# Designing a minibinder against a Spirosoma DUF5675 family protein

The target is a DUF5675 family protein from Spirosoma.

Target sequence: MNIQIIRFQKGTESTLSKVVVDNVVKGYVLEDTDRGLMNTMSLSEISQIKKKNRTAIPSGRYQLKLTHSTRFNKLMPELLNVPGFGGIRIHPGNYVTDTEGCLLPGLSFNKDANGYLRVWESRKLYDSLLSDIRAAVKRNEAIYCELIRQYQL

Starting binder: VKSIEEISFRGDREVNRLADEFVAAHGDFGRRERIERRILDHIDRRYGREFDIRRHRPNIEDLVELIERQR

This is the structural model for those sequences.
Amino acid sequence: MNIQIIRFQKGTESTLSKVVVDNVVKGYVLEDTDRGLMNTMSLSEISQIKKKNRTAIPSGRYQLKLTHSTRFNKLMPELLNVPGFGGIRIHPGNYVTDTEGCLLPGLSFNKDANGYLRVWESRKLYDSLLSDIRAAVKRNEAIYCELIRQYQL
Amino acid sequence: VKSIEEISFRGDREVNRLADEFVAAHGDFGRRERIERRILDHIDRRYGREFDIRRHRPNIEDLVELIERQR
Repeated sequence: MNIQIIRFQKGTESTLSKVVVDNVVKGYVLEDTDRGLMNTMSLSEISQIKKKNRTAIPSGRYQLKLTHSTRFNKLMPELLNVPGFGGIRIHPGNYVTDTEGCLLPGLSFNKDANGYLRVWESRKLYDSLLSDIRAAVKRNEAIYCELIRQYQL
Repeated sequence: VKSIEEISFRGDREVNRLADEFVAAHGDFGRRERIERRILDHIDRRYGREFDIRRHRPNIEDLVELIERQR
């Protein structure tokens, strides 16, 4: 199972992507500011560029697994081996938060009155993605998540 | 300090009215954003000693569903 997160629009303090599951467009993902990180960079290079709680994770390919969240006592999607980041999950939300690099799904988006990007119906898309992920786990399929840049001028 | 799920909204007429207005504003992003701000401001003012809504902000659709589910 392949999830592509295609970064196509920059906001004031955020990054907007399309999310595609095995060539099916599912909706959008909102992230913190894309500062040009790549997962081929050293931890030192990442540390020099990263702003704590305000930086999107490096572009590249990551394995995704359902892992136990001790806080919520449930299995949730996690991207593994993200250099310079820990606990990177797909989870519901409308705006980027002070969380470090998480992926916020939503069926629609807009710029709010202050010019900040936001998503809507985050739970609905999250539940759909989680259903797809669970089905792949049941089939014993490895799950990969790839973050790609396709900005337009 | 409580989680948002531990807060009782049942007797709060203002937040319940705002939740109804949010549902009715389906398809109108601008109106929904204004209602969302009013819901968050109201929760901050009335429940801010129990729960920091600004620090632990839930997505608005889950919040509205939580308010409605308590009725």

Every structure and binding outcome described here is a computational prediction, not a measurement.

## The face around the target's Trp120

The first candidate changes the binder's glutamate 61 to aspartate, and computed binding goes down. In the parent, the best design so far, Glu61 hydrogen-bonds to the target's Asn94 and Glu121 backbone and lies against its Trp120. Aspartate only grazes the target, probably because it is too short to make those bonds.

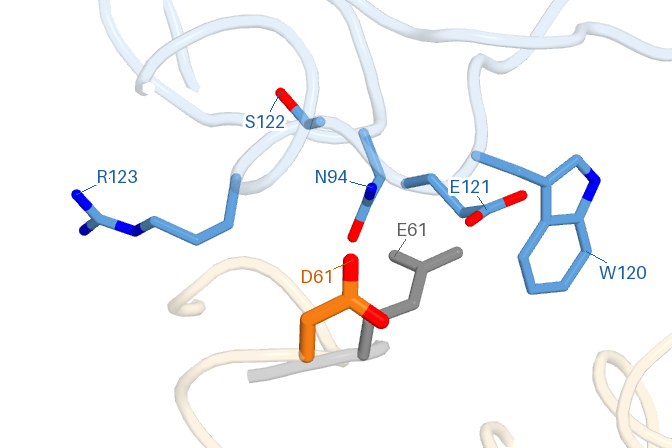
Glutamate 61 to aspartate near the target's Asn94, Trp120 and Glu121, with the old side chain gray, the new one orange and target residues blue. The close-ups each come from a single predicted structure, whose polar contacts are dashed; some don't hold up in repeat predictions, and the text doesn't count them.

Changing glutamate 33 to aspartate and glutamate 36 to threonine, both in helix 2, reduces predicted binding. Asp33 takes over the salt bridge that Glu36 made with the target's Arg118, but position 33 loses its hydrogen bonds to the target's Asn110 and Ala113 backbone. The shorter pair seems to cover this patch less well.

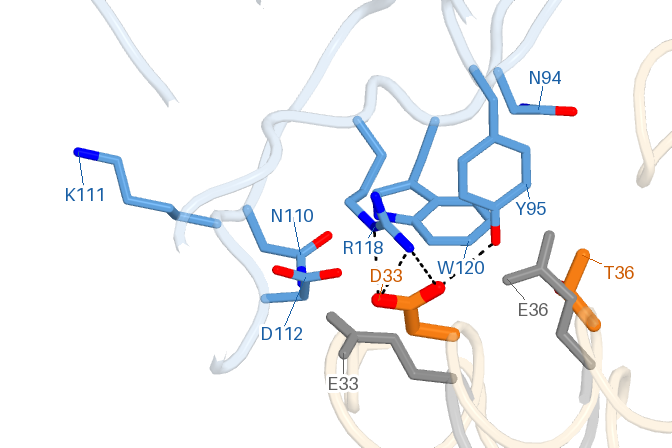
Glutamate 33 to aspartate and glutamate 36 to threonine, with the target's Asn110, Asp112 and Arg118.

With phenylalanine 22 to isoleucine and isoleucine 60 to valine, computed binding drops sharply, and the binder has no reliable placement. Both original side chains rest against the target's Trp120. Trimming them may weaken the hydrophobic seat for that ring, though neither change is tested alone.

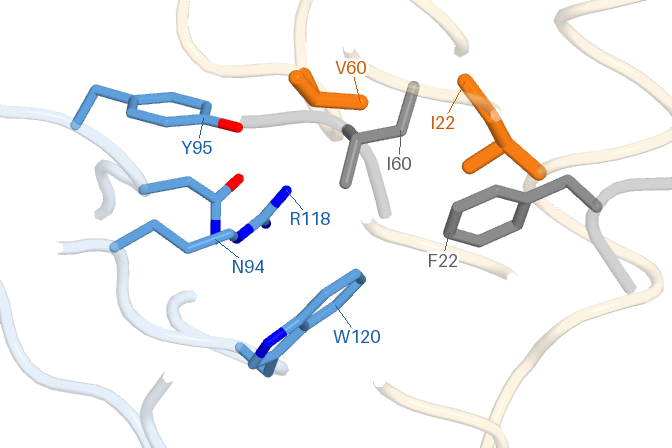
Phenylalanine 22 to isoleucine and isoleucine 60 to valine, near the target's Trp120 and Asn94.

Phenylalanine 29 to histidine improves predicted binding. Like phenylalanine, histidine lies against the target's Asn110 and Trp120, but it also hydrogen-bonds to the target's Ser108 and Asn110. A flat ring with polar atoms appears to suit this partly polar surface, and the candidate becomes the parent.

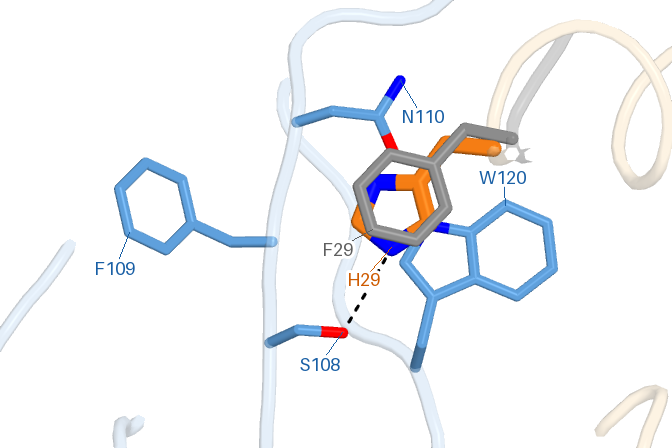
Phenylalanine 29 to histidine, with the target's Ser108, Asn110 and Trp120.

## The target's Asn94 loop and Arg118 patch

When histidine 56 goes to glutamine and asparagine 59 to aspartate, computed binding goes down. Position 56 has no lasting contact either way, and Asp59 stays against the target's Gly93 while also touching its Asn94. Farther off, the binder's Glu33 loses contact with the target's Asp112 and Ala113, but the cause of the decline is unclear.

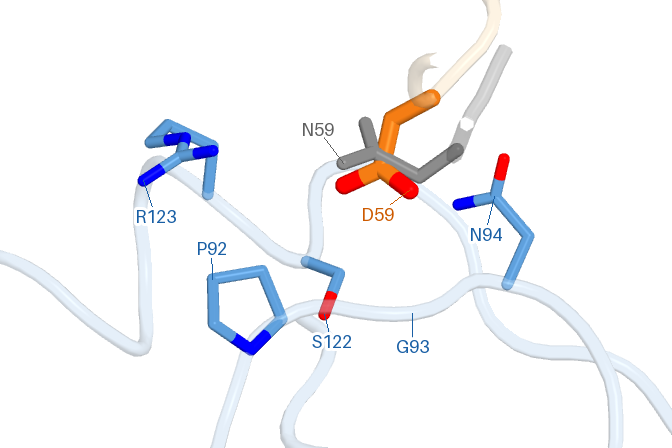
Asparagine 59 to aspartate beside the target's Gly93 and Asn94.

Predicted binding is greatly reduced by glutamate 61 to arginine, which leaves no dependable model of the complex. Glu61 accepts hydrogen bonds from the target's Asn94 and Glu121 backbone. Arginine cannot play that role, and it would bring bulk and positive charge near the target's Arg123.

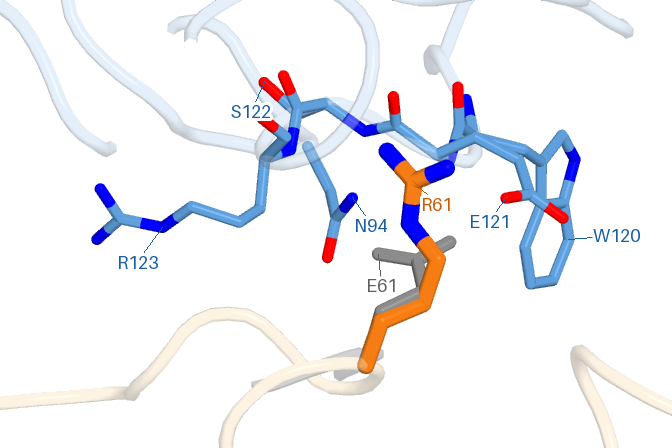
Glutamate 61 to arginine, laid onto the parent's pose near the target's Asn94, Glu121 and Arg123.

The next candidate combines phenylalanine 22 to proline with glutamate 33 to glutamine, and computed binding falls steeply. No convincing pose emerges. Proline removes a ring that touches the target's Trp120 and could distort helix 1, while glutamine might weaken the bond to the target's Ala113 backbone.

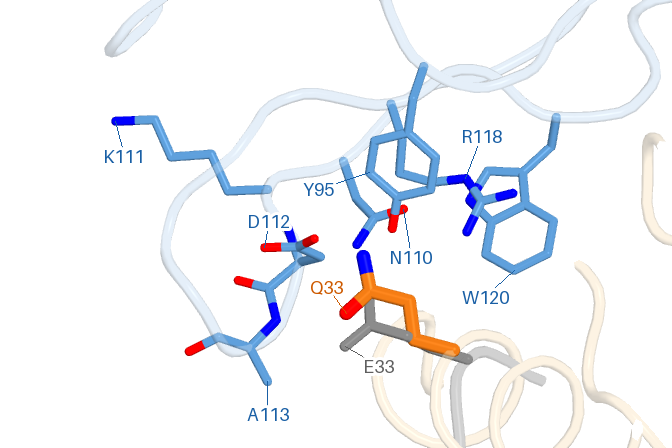
Glutamate 33 to glutamine, overlaid on the parent's pose by the target's Asp112, Ala113 and Trp120.

Phenylalanine 22 to methionine with glutamate 36 to alanine also sends computed binding far down, without a trustworthy pose. Methionine lacks the flat face that Phe22 offers the target's Trp120, and alanine cannot pair with the target's Arg118. Either loss could be responsible.

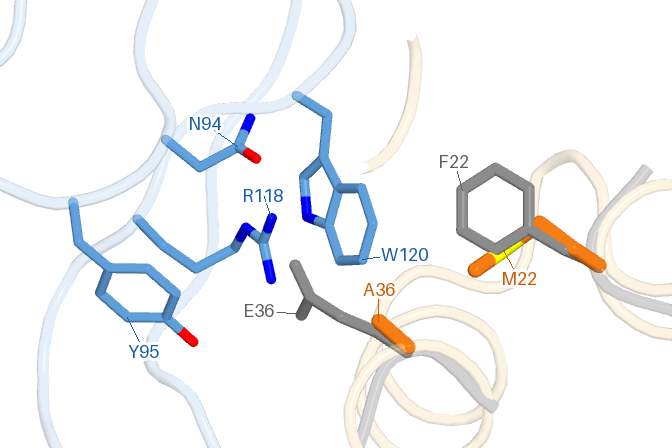
Phenylalanine 22 to methionine and glutamate 36 to alanine, set on the parent's pose with the target's Arg118 and Trp120.

Arginine 55 to lysine leaves predicted binding essentially unchanged. Neither residue keeps in contact with the target, and the charge is conserved. The parent retains arginine.

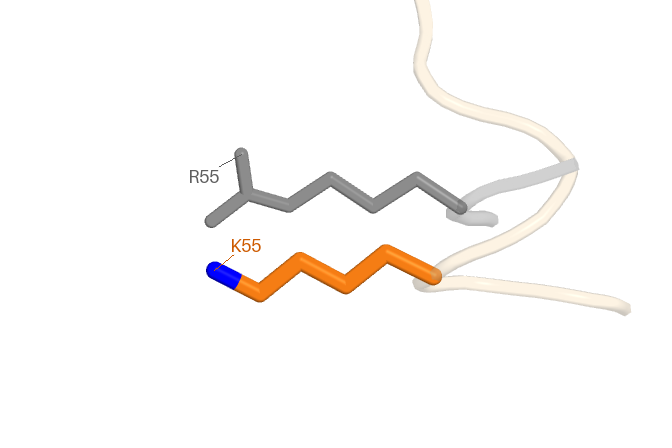
Arginine 55 to lysine, with no target residue close enough to draw.

For glutamate 33 to lysine together with asparagine 59 to threonine, predicted binding is much reduced and the binder's position becomes uncertain. Glu33 sits near the target's Asp112, so reversing its charge might seem attractive. But lysine cannot accept a hydrogen bond from the target's Ala113 backbone, and its Arg118 is also nearby. Threonine may separately disturb the fit against the target's Gly93.

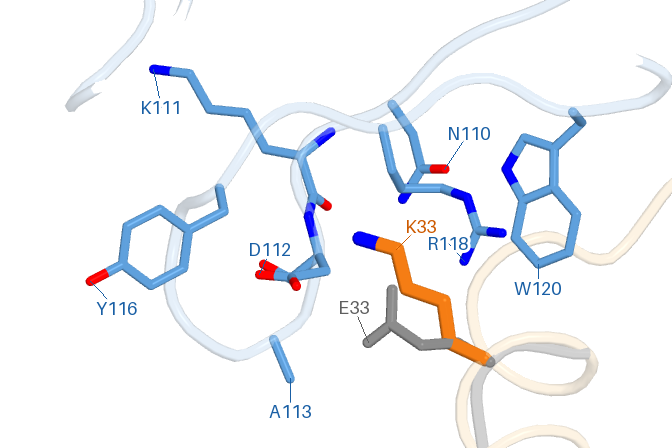
Glutamate 33 to lysine, placed on the parent's pose among the target's Asp112, Ala113 and Arg118.

## The binder's loop and flanking helices

Computed binding goes up with arginine 57 to isoleucine and asparagine 59 to aspartate. Position 57 lets go of the target's Tyr95, while Asp59 meets the target's Pro92 and hydrogen-bonds to its Asn94, a partner that the binder's Glu61 now gives up. The binder's Pro58 settles against the target's Phe72 and Gly93, and the backbone of binder Arg55 bonds to the target's Arg71.

The loop appears to have found a better seat. Since Asp59 was also in a candidate that fared worse, the gain may depend on Ile57 or on the pairing. Both changes are carried forward.

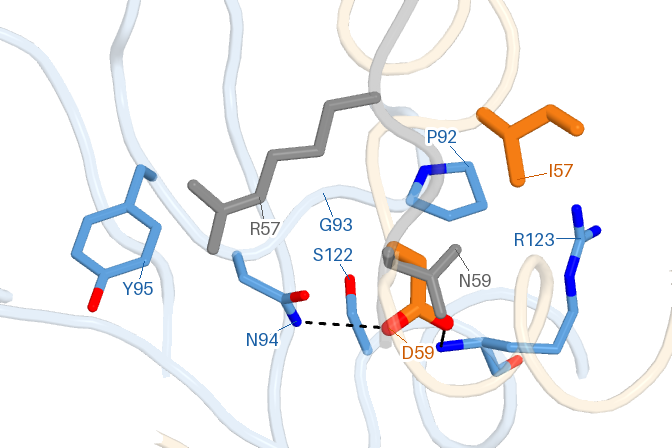
Arginine 57 to isoleucine and asparagine 59 to aspartate, along the target's Pro92, Asn94 and Tyr95.

Arginine 54 to lysine plus glutamate 61 to serine greatly reduces predicted binding. Arg54 only brushed the target's Arg71 and Thr97, whereas Glu61 bonded to the target's Glu121 backbone. Neither replacement holds a contact, the binder shifts, and the new contacts with the target's Arg71 and Phe72 disappear. Losing the acid at 61 is a plausible cause, but it is not isolated.

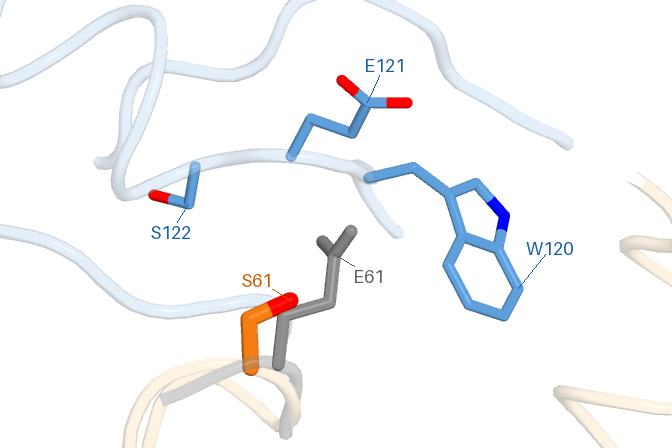
Glutamate 61 to serine near the target's Trp120, Glu121 and Ser122.

Arginine 55 to lysine with glutamate 61 to aspartate improves predicted binding, giving a new parent. Lys55 keeps the backbone bond to the target's Arg71, and Asp61 just skims the target's Glu121 and Ser122. The binder's His29 regains a bond to the target's Ser108, while binder Glu33 loses one to target Asn110.

These contacts do not explain the gain well. Aspartate 61 was unfavorable in the starting design, and it may cost less now that Asp59 has taken over the bond to the target's Asn94.

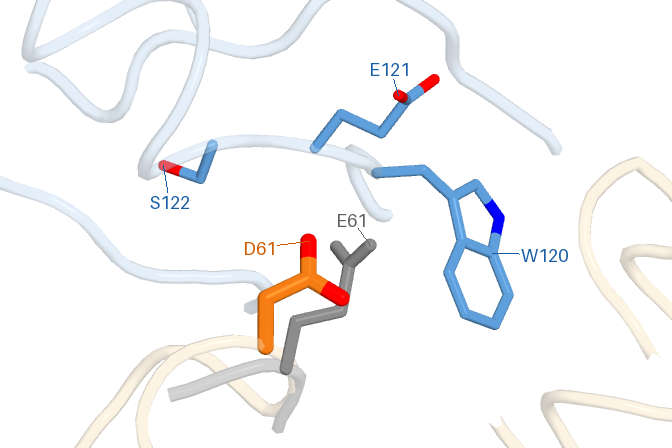
Glutamate 61 to aspartate beside the target's Trp120, Glu121 and Ser122.

## Edges of the interface

Predicted binding is about the same after histidine 26 to arginine and glutamate 36 to asparagine, so neither is kept. Arg26 drops the histidine's hydrogen bond to the target's Glu121. Asn36 replaces the salt bridge to the target's Arg118 with a hydrogen bond, suggesting that a neutral partner can suffice there.

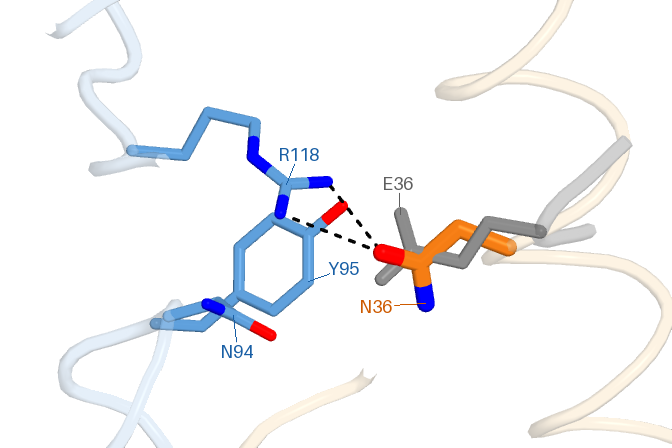
Glutamate 36 to asparagine, with the target's Arg118, Asn94 and Tyr95.

Serine 3 to arginine brings computed binding down a long way. The serine had no persistent contact, and the arginine reaches the target's Arg71 backbone. Meanwhile, the binder's Pro58 loses its hold on the target's Gly93 and Asn94, and binder His29 its bond to target Ser108. The new peripheral contact seems to come at the expense of more central ones.

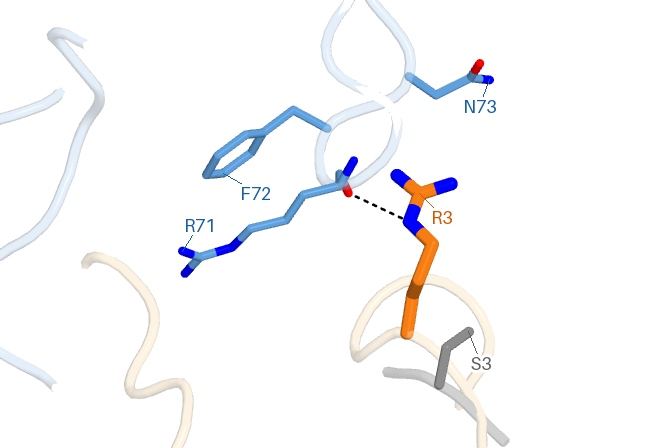
Serine 3 to arginine near the target's Arg71 and Phe72, with the old binder laid onto the new pose.

Changing leucine 40 to phenylalanine makes no real difference to computed binding, and leucine stays. Neither side chain engages the target. Elsewhere, a salt bridge appears between the binder's Lys55 and the target's Asp98, while hydrogen bonds to the target's Ser108 and Arg123 backbone lapse.

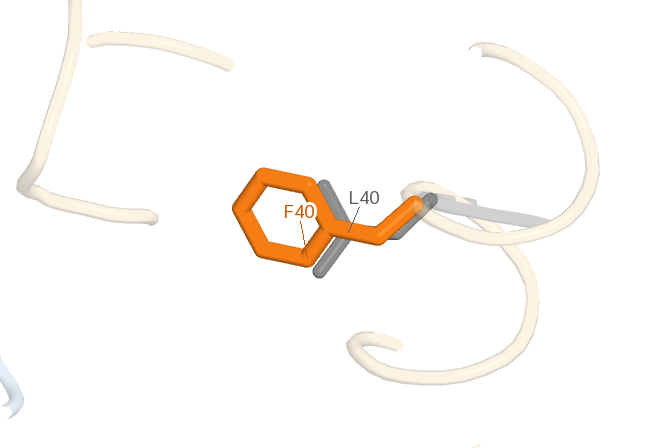
Leucine 40 to phenylalanine, with no target residue near enough to show.

## Nonpolar packing at Phe72 and Trp120

With arginine 32 to methionine and proline 58 to tyrosine, predicted binding is reduced. Met32 still lies against the target's Trp120. Tyr58 keeps the contact with the target's Phe72 and the backbone bond to its Asn94, but leaves its Gly93 for its Arg71 and Asp98. Proline's compact, rigid ring may suit this loop better, although the methionine could also contribute.

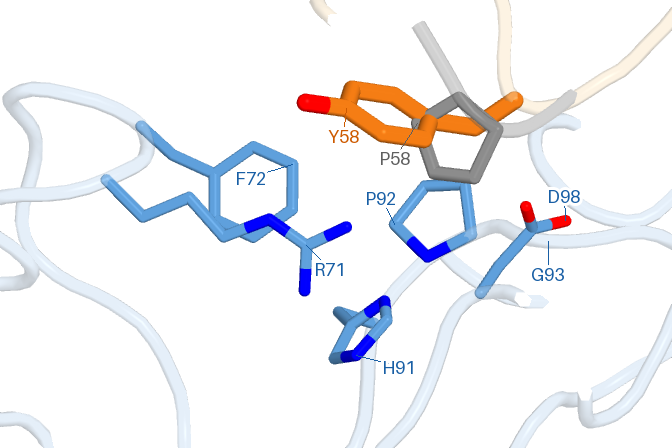
Proline 58 to tyrosine among the target's Arg71, Phe72, Gly93 and Asp98.

Phenylalanine 51 to leucine combined with isoleucine 60 to valine takes computed binding sharply down, and no credible pose remains. Phe51 makes no regular target contact, and Ile60 bonds to the target's Asn94 through its backbone, which valine could also do. The smaller side chains may instead loosen the binder's own packing.

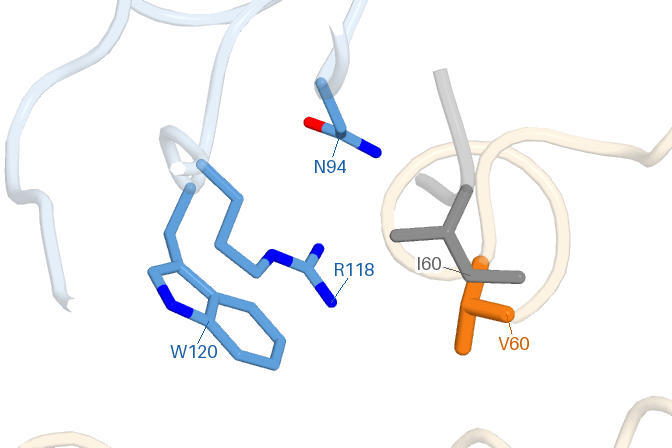
Isoleucine 60 to valine near the target's Asn94, Arg118 and Trp120.

## What the target wants

The best design carries phenylalanine 29 to histidine, arginine 55 to lysine, arginine 57 to isoleucine, asparagine 59 to aspartate and glutamate 61 to aspartate. Its predicted binding is greatly improved over the start, and its interface is modelled with confidence.

Final binder: VKSIEEISFRGDREVNRLADEFVAAHGDHGRRERIERRILDHIDRRYGREFDIRKHIPDIDDLVELIERQR

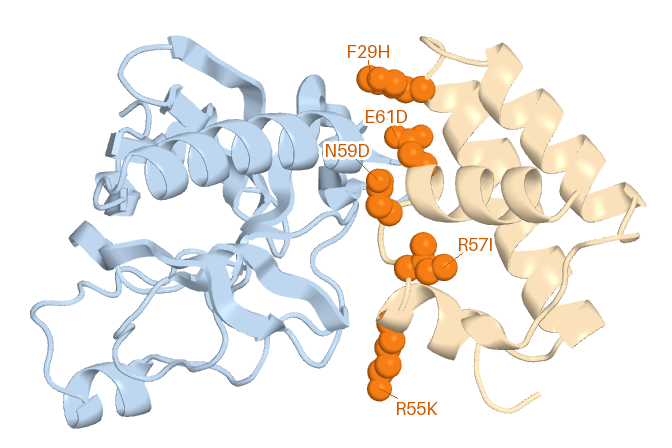
The final complex, with the target pale blue, the binder pale orange and side chains that differ from the start as orange spheres.

The predictions favor surrounding the target's Trp120 with the binder's Phe22, His29, Arg32 and Glu33. Position 29 does best with a ring that can also hydrogen-bond, the clearest gain from a single change. Glutamate at 33 reaches the target's Ala113 backbone, and an acid or amide at 36 serves its Arg118.

Along the target's Asn94 loop, they favor a compact proline at binder position 58, aspartate at 59 paired with isoleucine at 57, and backbone hydrogen bonds from 58 and 60. The binder's Asp62 pairs with the target's Arg123. Position 61 does best as an acid, with the preferred length apparently depending on the neighboring loop.

The predictions argue against arginine at binder positions 3 or 61. Every candidate that replaces the binder's Phe22, Glu33 or Ile60 also fares worse, so these are best kept, although each was only changed alongside another residue.